# Side-chain swaps in a minibinder against a ferritin-like domain-containing protein

The target was a ferritin-like domain-containing protein.

Target sequence: MSNKNEIIKSLQFLVTNLSQAADLHAMQSRIFASQGFSKLAEKYKEHAAEEREFVVKFMDRILDLGGELKLESKEGDKVYKDAVEFIKADFEVSKNGLCEVATFVENAKADYIRMIC

Starting binder sequence: SSSSLGSGDLEELIERENKKLMKEIKKEAKKAIKLSKEFDPFEKELLELIIDLASKRLSKAGSAFAQWMAEAVQEYPEFFEEILN

Predicted complex (target, then binder):
């Protein structure tokens, strides 16, 4: 594994950003609840919890490589008051994230990837 | 109404189509990872984990989008009848 330090750096980036994304989704869940969107609130509560599970998995991979976990600060993501704006923004971020990873893996020859991306 | 899809039915249809599309993308991406000669086994496992994460995040966001659209149709049926024709 000749690029161990680069992998650790990438994993730390994921840990830092996904941790804030989980916090953002937990906050948006409470905002949805306060607006009377109880089903959306529940979906984002579950979303946040799932993201935190992945954060733990990435932390473990850092430790497996002998890396150190860091508690990094980053600029806060936007918190939305408007439900429609948030849902659209979150959908676009999630779609772009999947498309970027799929494209990076190369040879995304399935028509579905081309249709979405 | 008995002649139109209810909020729950529309939400379920949109969710089903989104999940079907997401499953195919995830399947093809994982296949490409396994066949790649550019990644070692540790990198392949990590990329599969990242694909699983990305797929689940988009599935959740797509489900929320479907729920919002279904609720909007319920709240403003006359507006959407004009569009659906």
């Amino acid at each position: 594994m000749s690029n161990k330090n680069e992998i650790i750096k990438s994993l730390q980036f994921l840990v830092t950003n996904l941790s804030q994304a989980a916090d953002l989704h937990a906050m948006q869940s409470r905002i949805f609840a306060s607006q009377g969107f109880s089903k959306l609130a529940e979906k984002y509560k579950e979303h946040a919890a799932e993201e935190r599970e992945f954060v733990v998995k990435f932390m473990d991979r850092i430790l497996d490589l002998g890396g150190e976990l860091k508690l990094e600060s980053k600029e806060g993501d936007k918190v939305y008051k408007d439900a429609v704006e948030f849902i659209k923004a979150d959908f676009e971020v999630s779609k772009n994230g999947l498309c970027e990873v799929a494209t990076f893996v190369e040879n995304a020859k399935a028509d579905y990837i081309r249709m979405i991306c | 109404s008995s002649s139109s899809l209810g909020s729950g039915d529309l939400e379920e249809l949109i969710e089903r189509e989104n999940k079907k599309l997401m499953k195919e993308i995830k399947k093809e991406a994982k296949k490409a990872i396994k066949l790649s000669k550019e990644f070692d086994p540790f990198e392949k496992e990590l990329l599969e984990l990242i694909i699983d994460l990305a797929s689940k995040r988009l599935s959740k966001a797509g489900s929320a989008f479907a729920q919002w659209m279904a609720e909007a149709v319920q709240e403003y049926p006359e507006f959407f009848e004009e569009i659906l024709n």

Every structure and effect described here was predicted by computation, not measured.

1. The binder swap p.Ala61Gly, in helix 2, decreased predicted affinity. Neither this design nor the starting binder could be placed reliably on the target, so contacts offered no explanation, although glycine generally destabilizes helices.

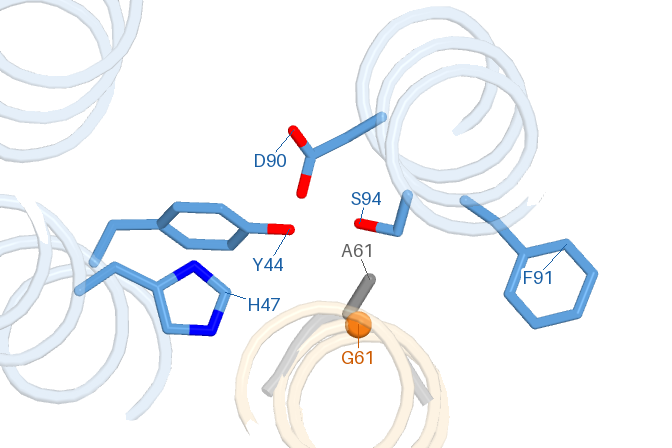
The p.Ala61Gly swap, with the old side chain gray, the new residue orange, and target residues including Tyr44, Asp90 and Phe91 blue. Here and below, any dashes link polar atoms that lie close in one sampled model; only those that persist from model to model count as bonds in the text.

2. Combining p.Glu28Leu in helix 1 with p.Phe39Ile and p.Asp40Asn in the loop gave a predicted loss. Two negative charges and an aromatic ring were removed, but the binding mode remained uncertain and no single swap could be blamed.

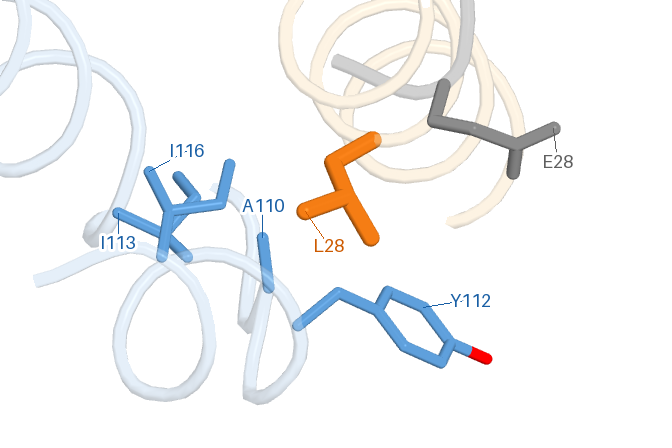
The p.Glu28Leu swap with target Tyr112, Ile113 and Ile116.

3. With p.Glu45Asp and p.Ser63Tyr in helix 2, predicted affinity was essentially unchanged. A shorter acid and an added ring still yielded no dependable complex, and the starting binder remained the parent sequence.

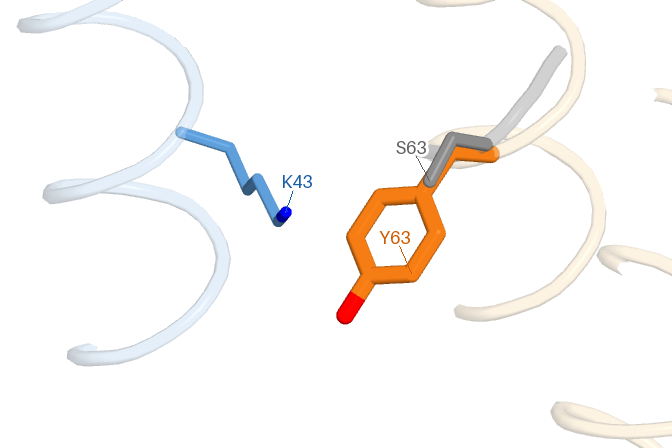
The p.Ser63Tyr swap beside target Lys43.

4. Predicted affinity decreased with p.Leu21Ala in helix 1 and p.Leu58Ile in helix 2. One swap trimmed a hydrophobic side chain and the other moved its branch closer to the backbone. Their effects on the still unresolved interface were unknown.

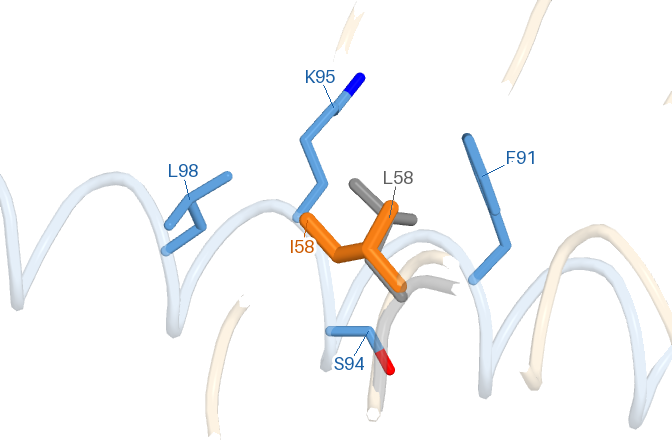
The p.Leu58Ile swap among target Phe91, Ser94, Lys95 and Leu98.

5. The charge reversal p.Glu24Lys in helix 1 brought a predicted gain, and this design became the parent sequence. The binder now adopted a defined position, yet its Lys24 made no consistent contact with the target. The benefit may have been indirect, through overall charge or helix stability.

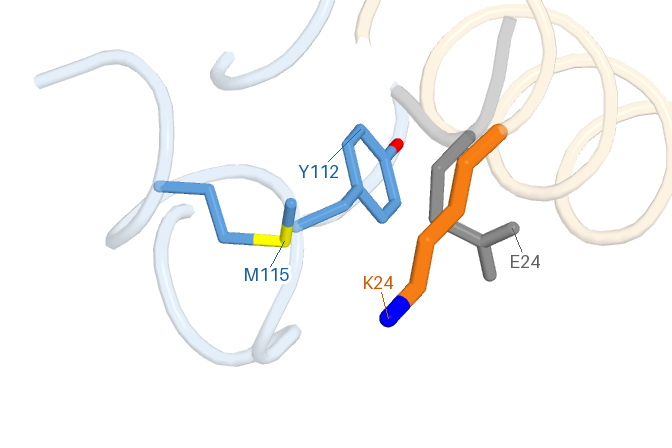
The p.Glu24Lys swap with target Tyr112 and Met115.

6. Introducing p.Glu43Tyr in helix 2 caused a large predicted loss. Binder Glu43 had rested against target Ile7, whereas the tyrosine design had no reliable placement. The ring may have been too bulky for this spot near the target's N-terminus.

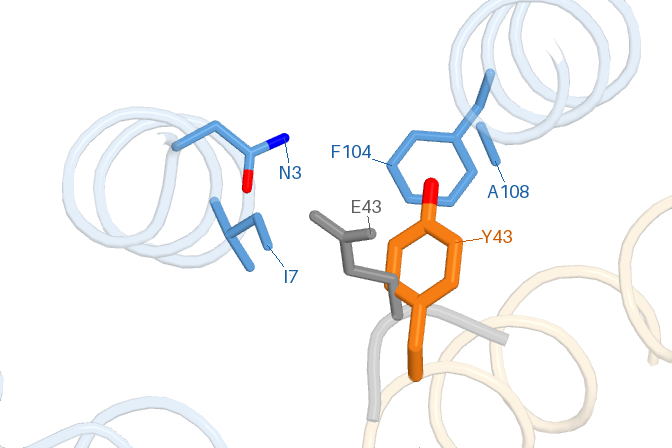
The p.Glu43Tyr swap with target Asn3, Ile7 and Phe104.

7. Together, p.Leu49Met and p.Gln67Met in helix 2 increased predicted affinity, and both were kept. Binder Met49 retained the leucine's contacts with target Lys57 and Phe58 and also reached Arg61. Binder Met67, like the glutamine, lay against target Lys39, Leu40 and Lys43. Flexible methionine plausibly suited the hydrocarbon stems of these basic residues, though neither swap was tested alone.

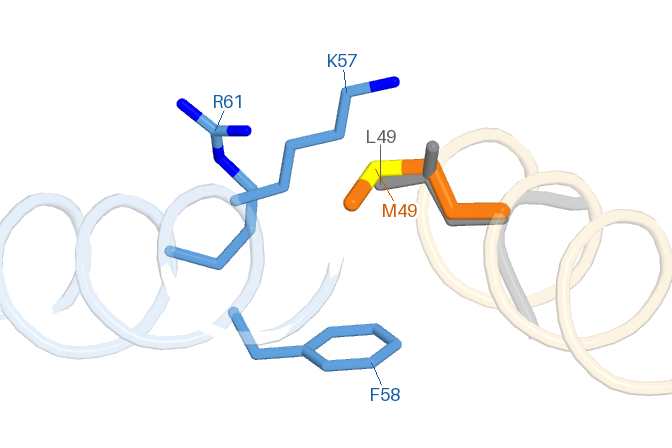
The p.Leu49Met swap with target Lys57, Phe58 and Arg61.

8. Predicted affinity decreased sharply with p.Ser55Arg in helix 2. The small serine had only grazed target Leu98, and with arginine the binding mode became uncertain. A long, charged side chain was probably hard to accommodate beside that leucine.

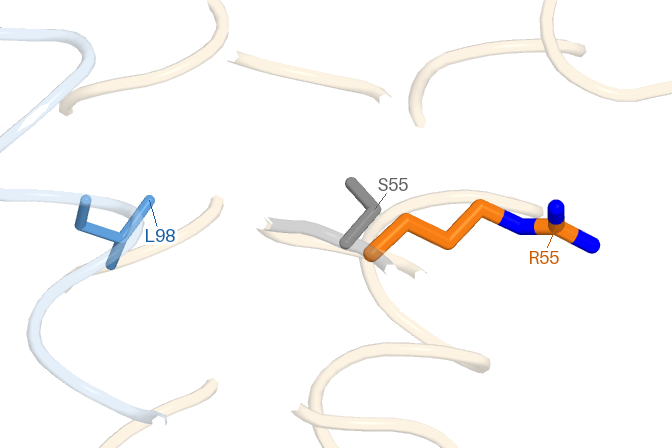
The p.Ser55Arg swap beside target Leu98.

9. The helix 2 pair p.Leu58Tyr and p.Glu71Ser left predicted affinity about level and was not kept. Binder Tyr58 met the same target residues as the leucine: Phe91, Ser94, Lys95 and Leu98. Binder Ser71 lost the glutamate's faint contact with target Phe37, while binder Ala32 gained one with target Glu106. These changes may have been minor or may have cancelled out.

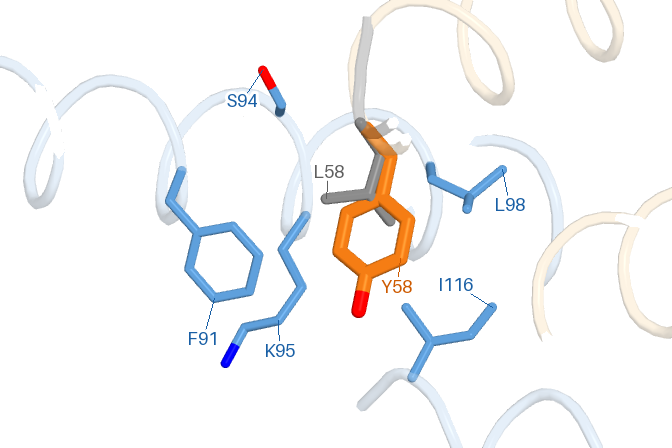
The p.Leu58Tyr swap among target Phe91, Ser94, Lys95 and Leu98.

10. A predicted loss followed p.Phe42Met and p.Lys60Arg in helix 2. Binder residue 42 kept target Leu65 but exchanged Met1 and Arg61 for Ile7. Binder residue 60 stayed on target His47, left Lys43, and moved its salt bridge from Glu46 to Glu50 and Glu51. Binder Glu45 gained a bridge to target Arg61, but binder Met22, Leu46 and Arg57 lost target Leu98, Phe58 and His47, respectively. The new charge pairs apparently did not compensate for lost packing.

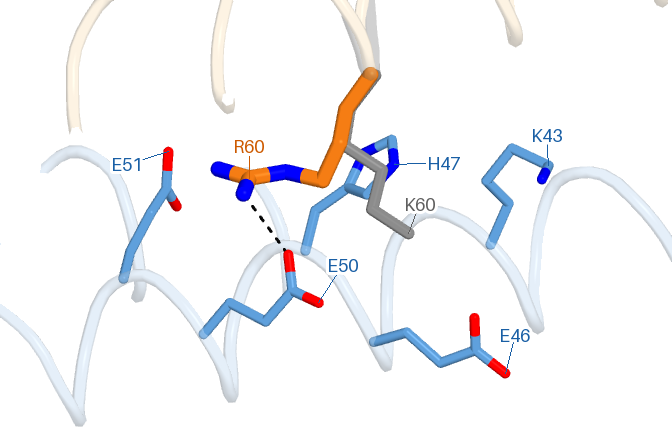
The p.Lys60Arg swap with target Glu46, His47, Glu50 and Glu51.

11. The design carrying p.Ile33Val in helix 1 and p.Ala64Glu in helix 2 showed a large predicted loss. Binder Ile33 had contacted target Val105, and binder Ala64 target Tyr44; afterwards no trustworthy complex emerged. Burying a charge in an alanine-sized space was a plausible cause, although the shorter valine could have contributed.

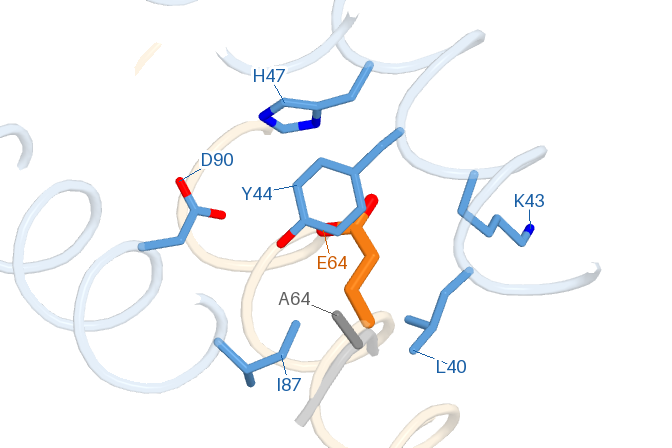
The p.Ala64Glu swap with target Leu40, Tyr44, Ile87 and Asp90.

12. With p.Ala29Leu in helix 1 and p.Glu38Lys in the loop, predicted affinity increased greatly, giving a new parent sequence. Binder Ala29 had only brushed target Val105 and Tyr112, whereas leucine settled against target Ala102 and Ile113. Binder Lys38 lightly touched target Phe104, where the glutamate had lacked a stable partner. Binder Leu21 gained target Tyr112 and Ile116, binder Lys24 gained target Tyr112, and binder Met22 left target Leu98. Better hydrophobic packing along helix 1 seemed a likely reason, but the charge reversal may also have helped.

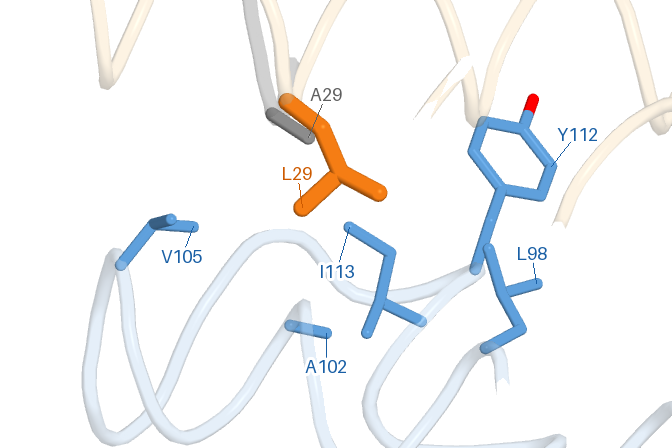
The p.Ala29Leu swap with target Ala102, Val105, Tyr112 and Ile113.

13. A large predicted loss came from p.Lys24Val in helix 1 with p.Met49Tyr and p.Arg57Leu in helix 2. In the parent sequence, Lys24 lay on target Tyr112, Met49 on target Lys57, Phe58 and Arg61, and Arg57 on target His47. The new design could not be positioned with confidence. Removing the arginine's salt bridge to target Glu51 was one of several possible causes.

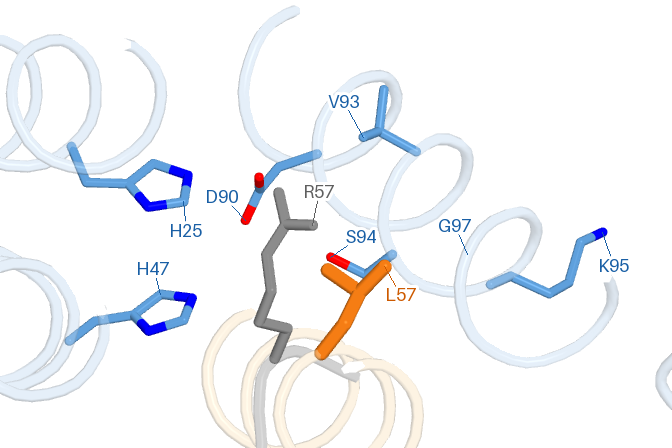
The p.Arg57Leu swap, overlaid on the parent's pose, with target His25, His47, Asp90 and Ser94.

14. Pairing p.Glu28Ala in helix 1 with p.Arg57Lys in helix 2 decreased predicted affinity. Binder residue 28 traded light contacts with target Ala110 and Ile113 for packing against Tyr112, while binder Leu21 lost target Tyr112 and Ile116. Binder Lys57 preserved the contact with target His47 and the bridge to Glu51, so the loss may have arisen along helix 1.

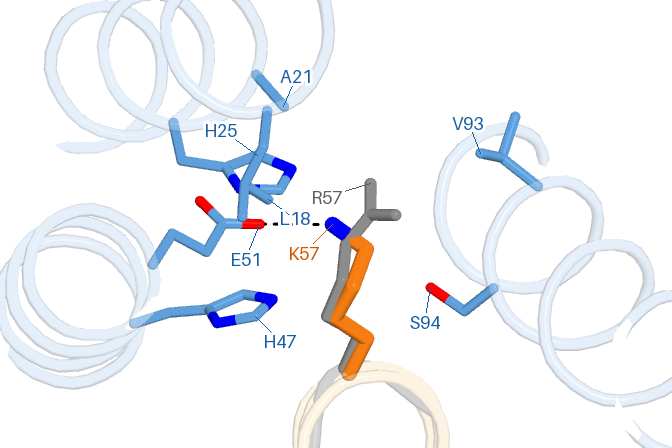
The p.Arg57Lys swap with target Leu18, His47 and Glu51.

15. Three helix 2 swaps, p.Gly62Ile, p.Phe65Tyr and p.Glu75Gln, produced a predicted gain and entered the parent sequence. Binder Ile62 packed against target Phe91, which glycine had scarcely reached, and binder Tyr65 kept the contact with target Ile87. Binder residue 75, previously unengaged, hydrogen-bonded to the backbone of target Gly36. Binder Trp68 gained target Leu40, and binder Glu71 engaged target Phe37 and the Lys39 backbone, although binder Lys60 lost its bridge to target Glu46. Jointly, the swaps appeared to seat this end of the helix more closely.

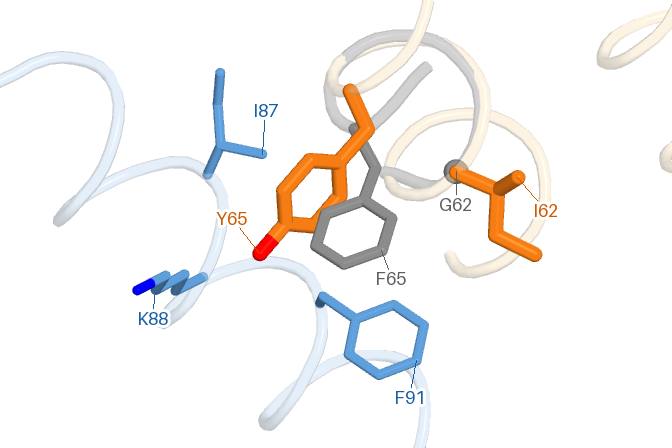
The p.Phe65Tyr and p.Gly62Ile swaps with target Ile87, Lys88 and Phe91.

16. Predicted affinity decreased steeply with p.Leu53Tyr and p.Arg57Lys in helix 2. Binder Tyr53 kept target Leu18 and Phe54 but lost Phe58. Binder Lys57 left target Leu18, His47 and Glu51, bridging instead to Asp90 while still hydrogen-bonding to Ser94. Binder Lys38 gained target Glu106, but binder Leu21, Phe42 and Ala64 lost target Ile116, Met1 and Ile87, respectively. Since lysine had preserved the original bridge in design 14, the bulky tyrosine may have displaced it here.

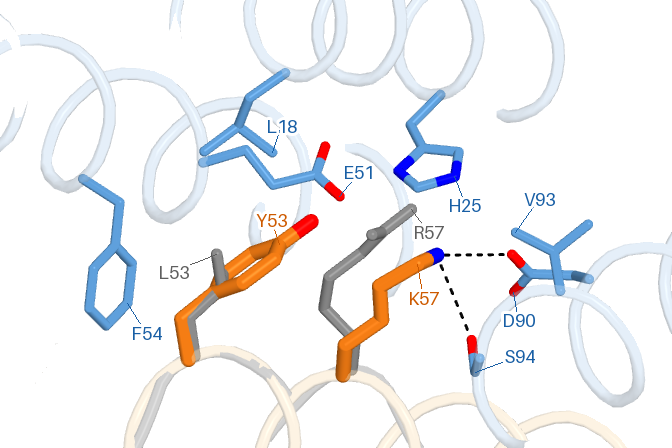
The p.Arg57Lys and p.Leu53Tyr swaps with target Leu18, Glu51, Phe54 and Asp90.

17. Combining p.Leu53Tyr and p.Arg57Lys with p.Ala64Gly, also in helix 2, again gave a large predicted loss against the parent sequence. Binder Tyr53 still missed target Phe58, and binder Lys57 still paired with target Asp90. Binder Gly64 only skimmed target Leu40, Tyr44 and Ile87, the last two of which alanine had packed against. Binder Phe42 replaced Glu43 on target Ile7, and binder Ala61 and Tyr65 gained target Asp90 and Lys88, respectively. These additions apparently could not offset the disturbed center of the interface.

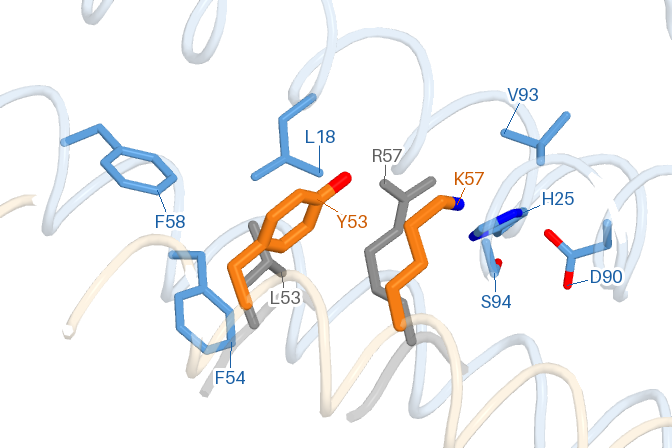
The p.Arg57Lys and p.Leu53Tyr swaps with target Phe54, Phe58, Asp90 and Ser94.

Design 15 was the best overall, with a confidently modelled interface and a large predicted gain over the start. It carried p.Glu24Lys, p.Ala29Leu, p.Glu38Lys, p.Leu49Met, p.Gly62Ile, p.Phe65Tyr, p.Gln67Met and p.Glu75Gln.

Final binder sequence: SSSSLGSGDLEELIERENKKLMKKIKKELKKAIKLSKKFDPFEKELLEMIIDLASKRLSKAISAYAMWMAEAVQQYPEFFEEILN

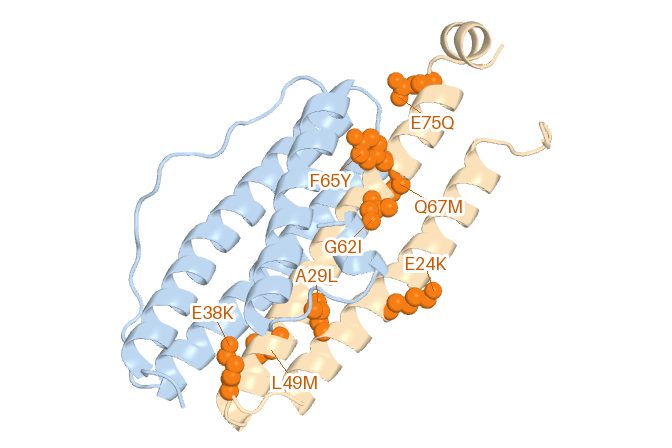
The final complex, with the target pale blue, the binder pale orange, and side chains that differ from the start as orange spheres.

The predictions favored hydrophobic packing along both binder helices. On helix 1, aliphatic Leu21, Ile25, Leu29 and Ile33 covered the target surface from Leu98 to Ile116. On helix 2, Leu46, Met49, Ile50 and Leu53 surrounded target Phe58, while binder Leu58 and Ile62 met target Phe91. Further along, binder Tyr65, Met67 and Trp68 supplied large, mostly nonpolar side chains around target Leu40 and Ile87.

Among polar binder residues, the predictions favored lysine over glutamate at position 24. The best model also paired binder Lys38, Arg57 and Lys60 with target Glu106, Glu51 and Glu50, respectively, and used binder Glu71 and Gln75 to hydrogen-bond to the target backbone.

Single swaps argued against tyrosine at binder position 43, arginine at 55 and glycine at 61. The predictions also disfavored tyrosine at 53 and replacing binder Arg57 or the small Ala64, though those swaps were only tested in combination with others.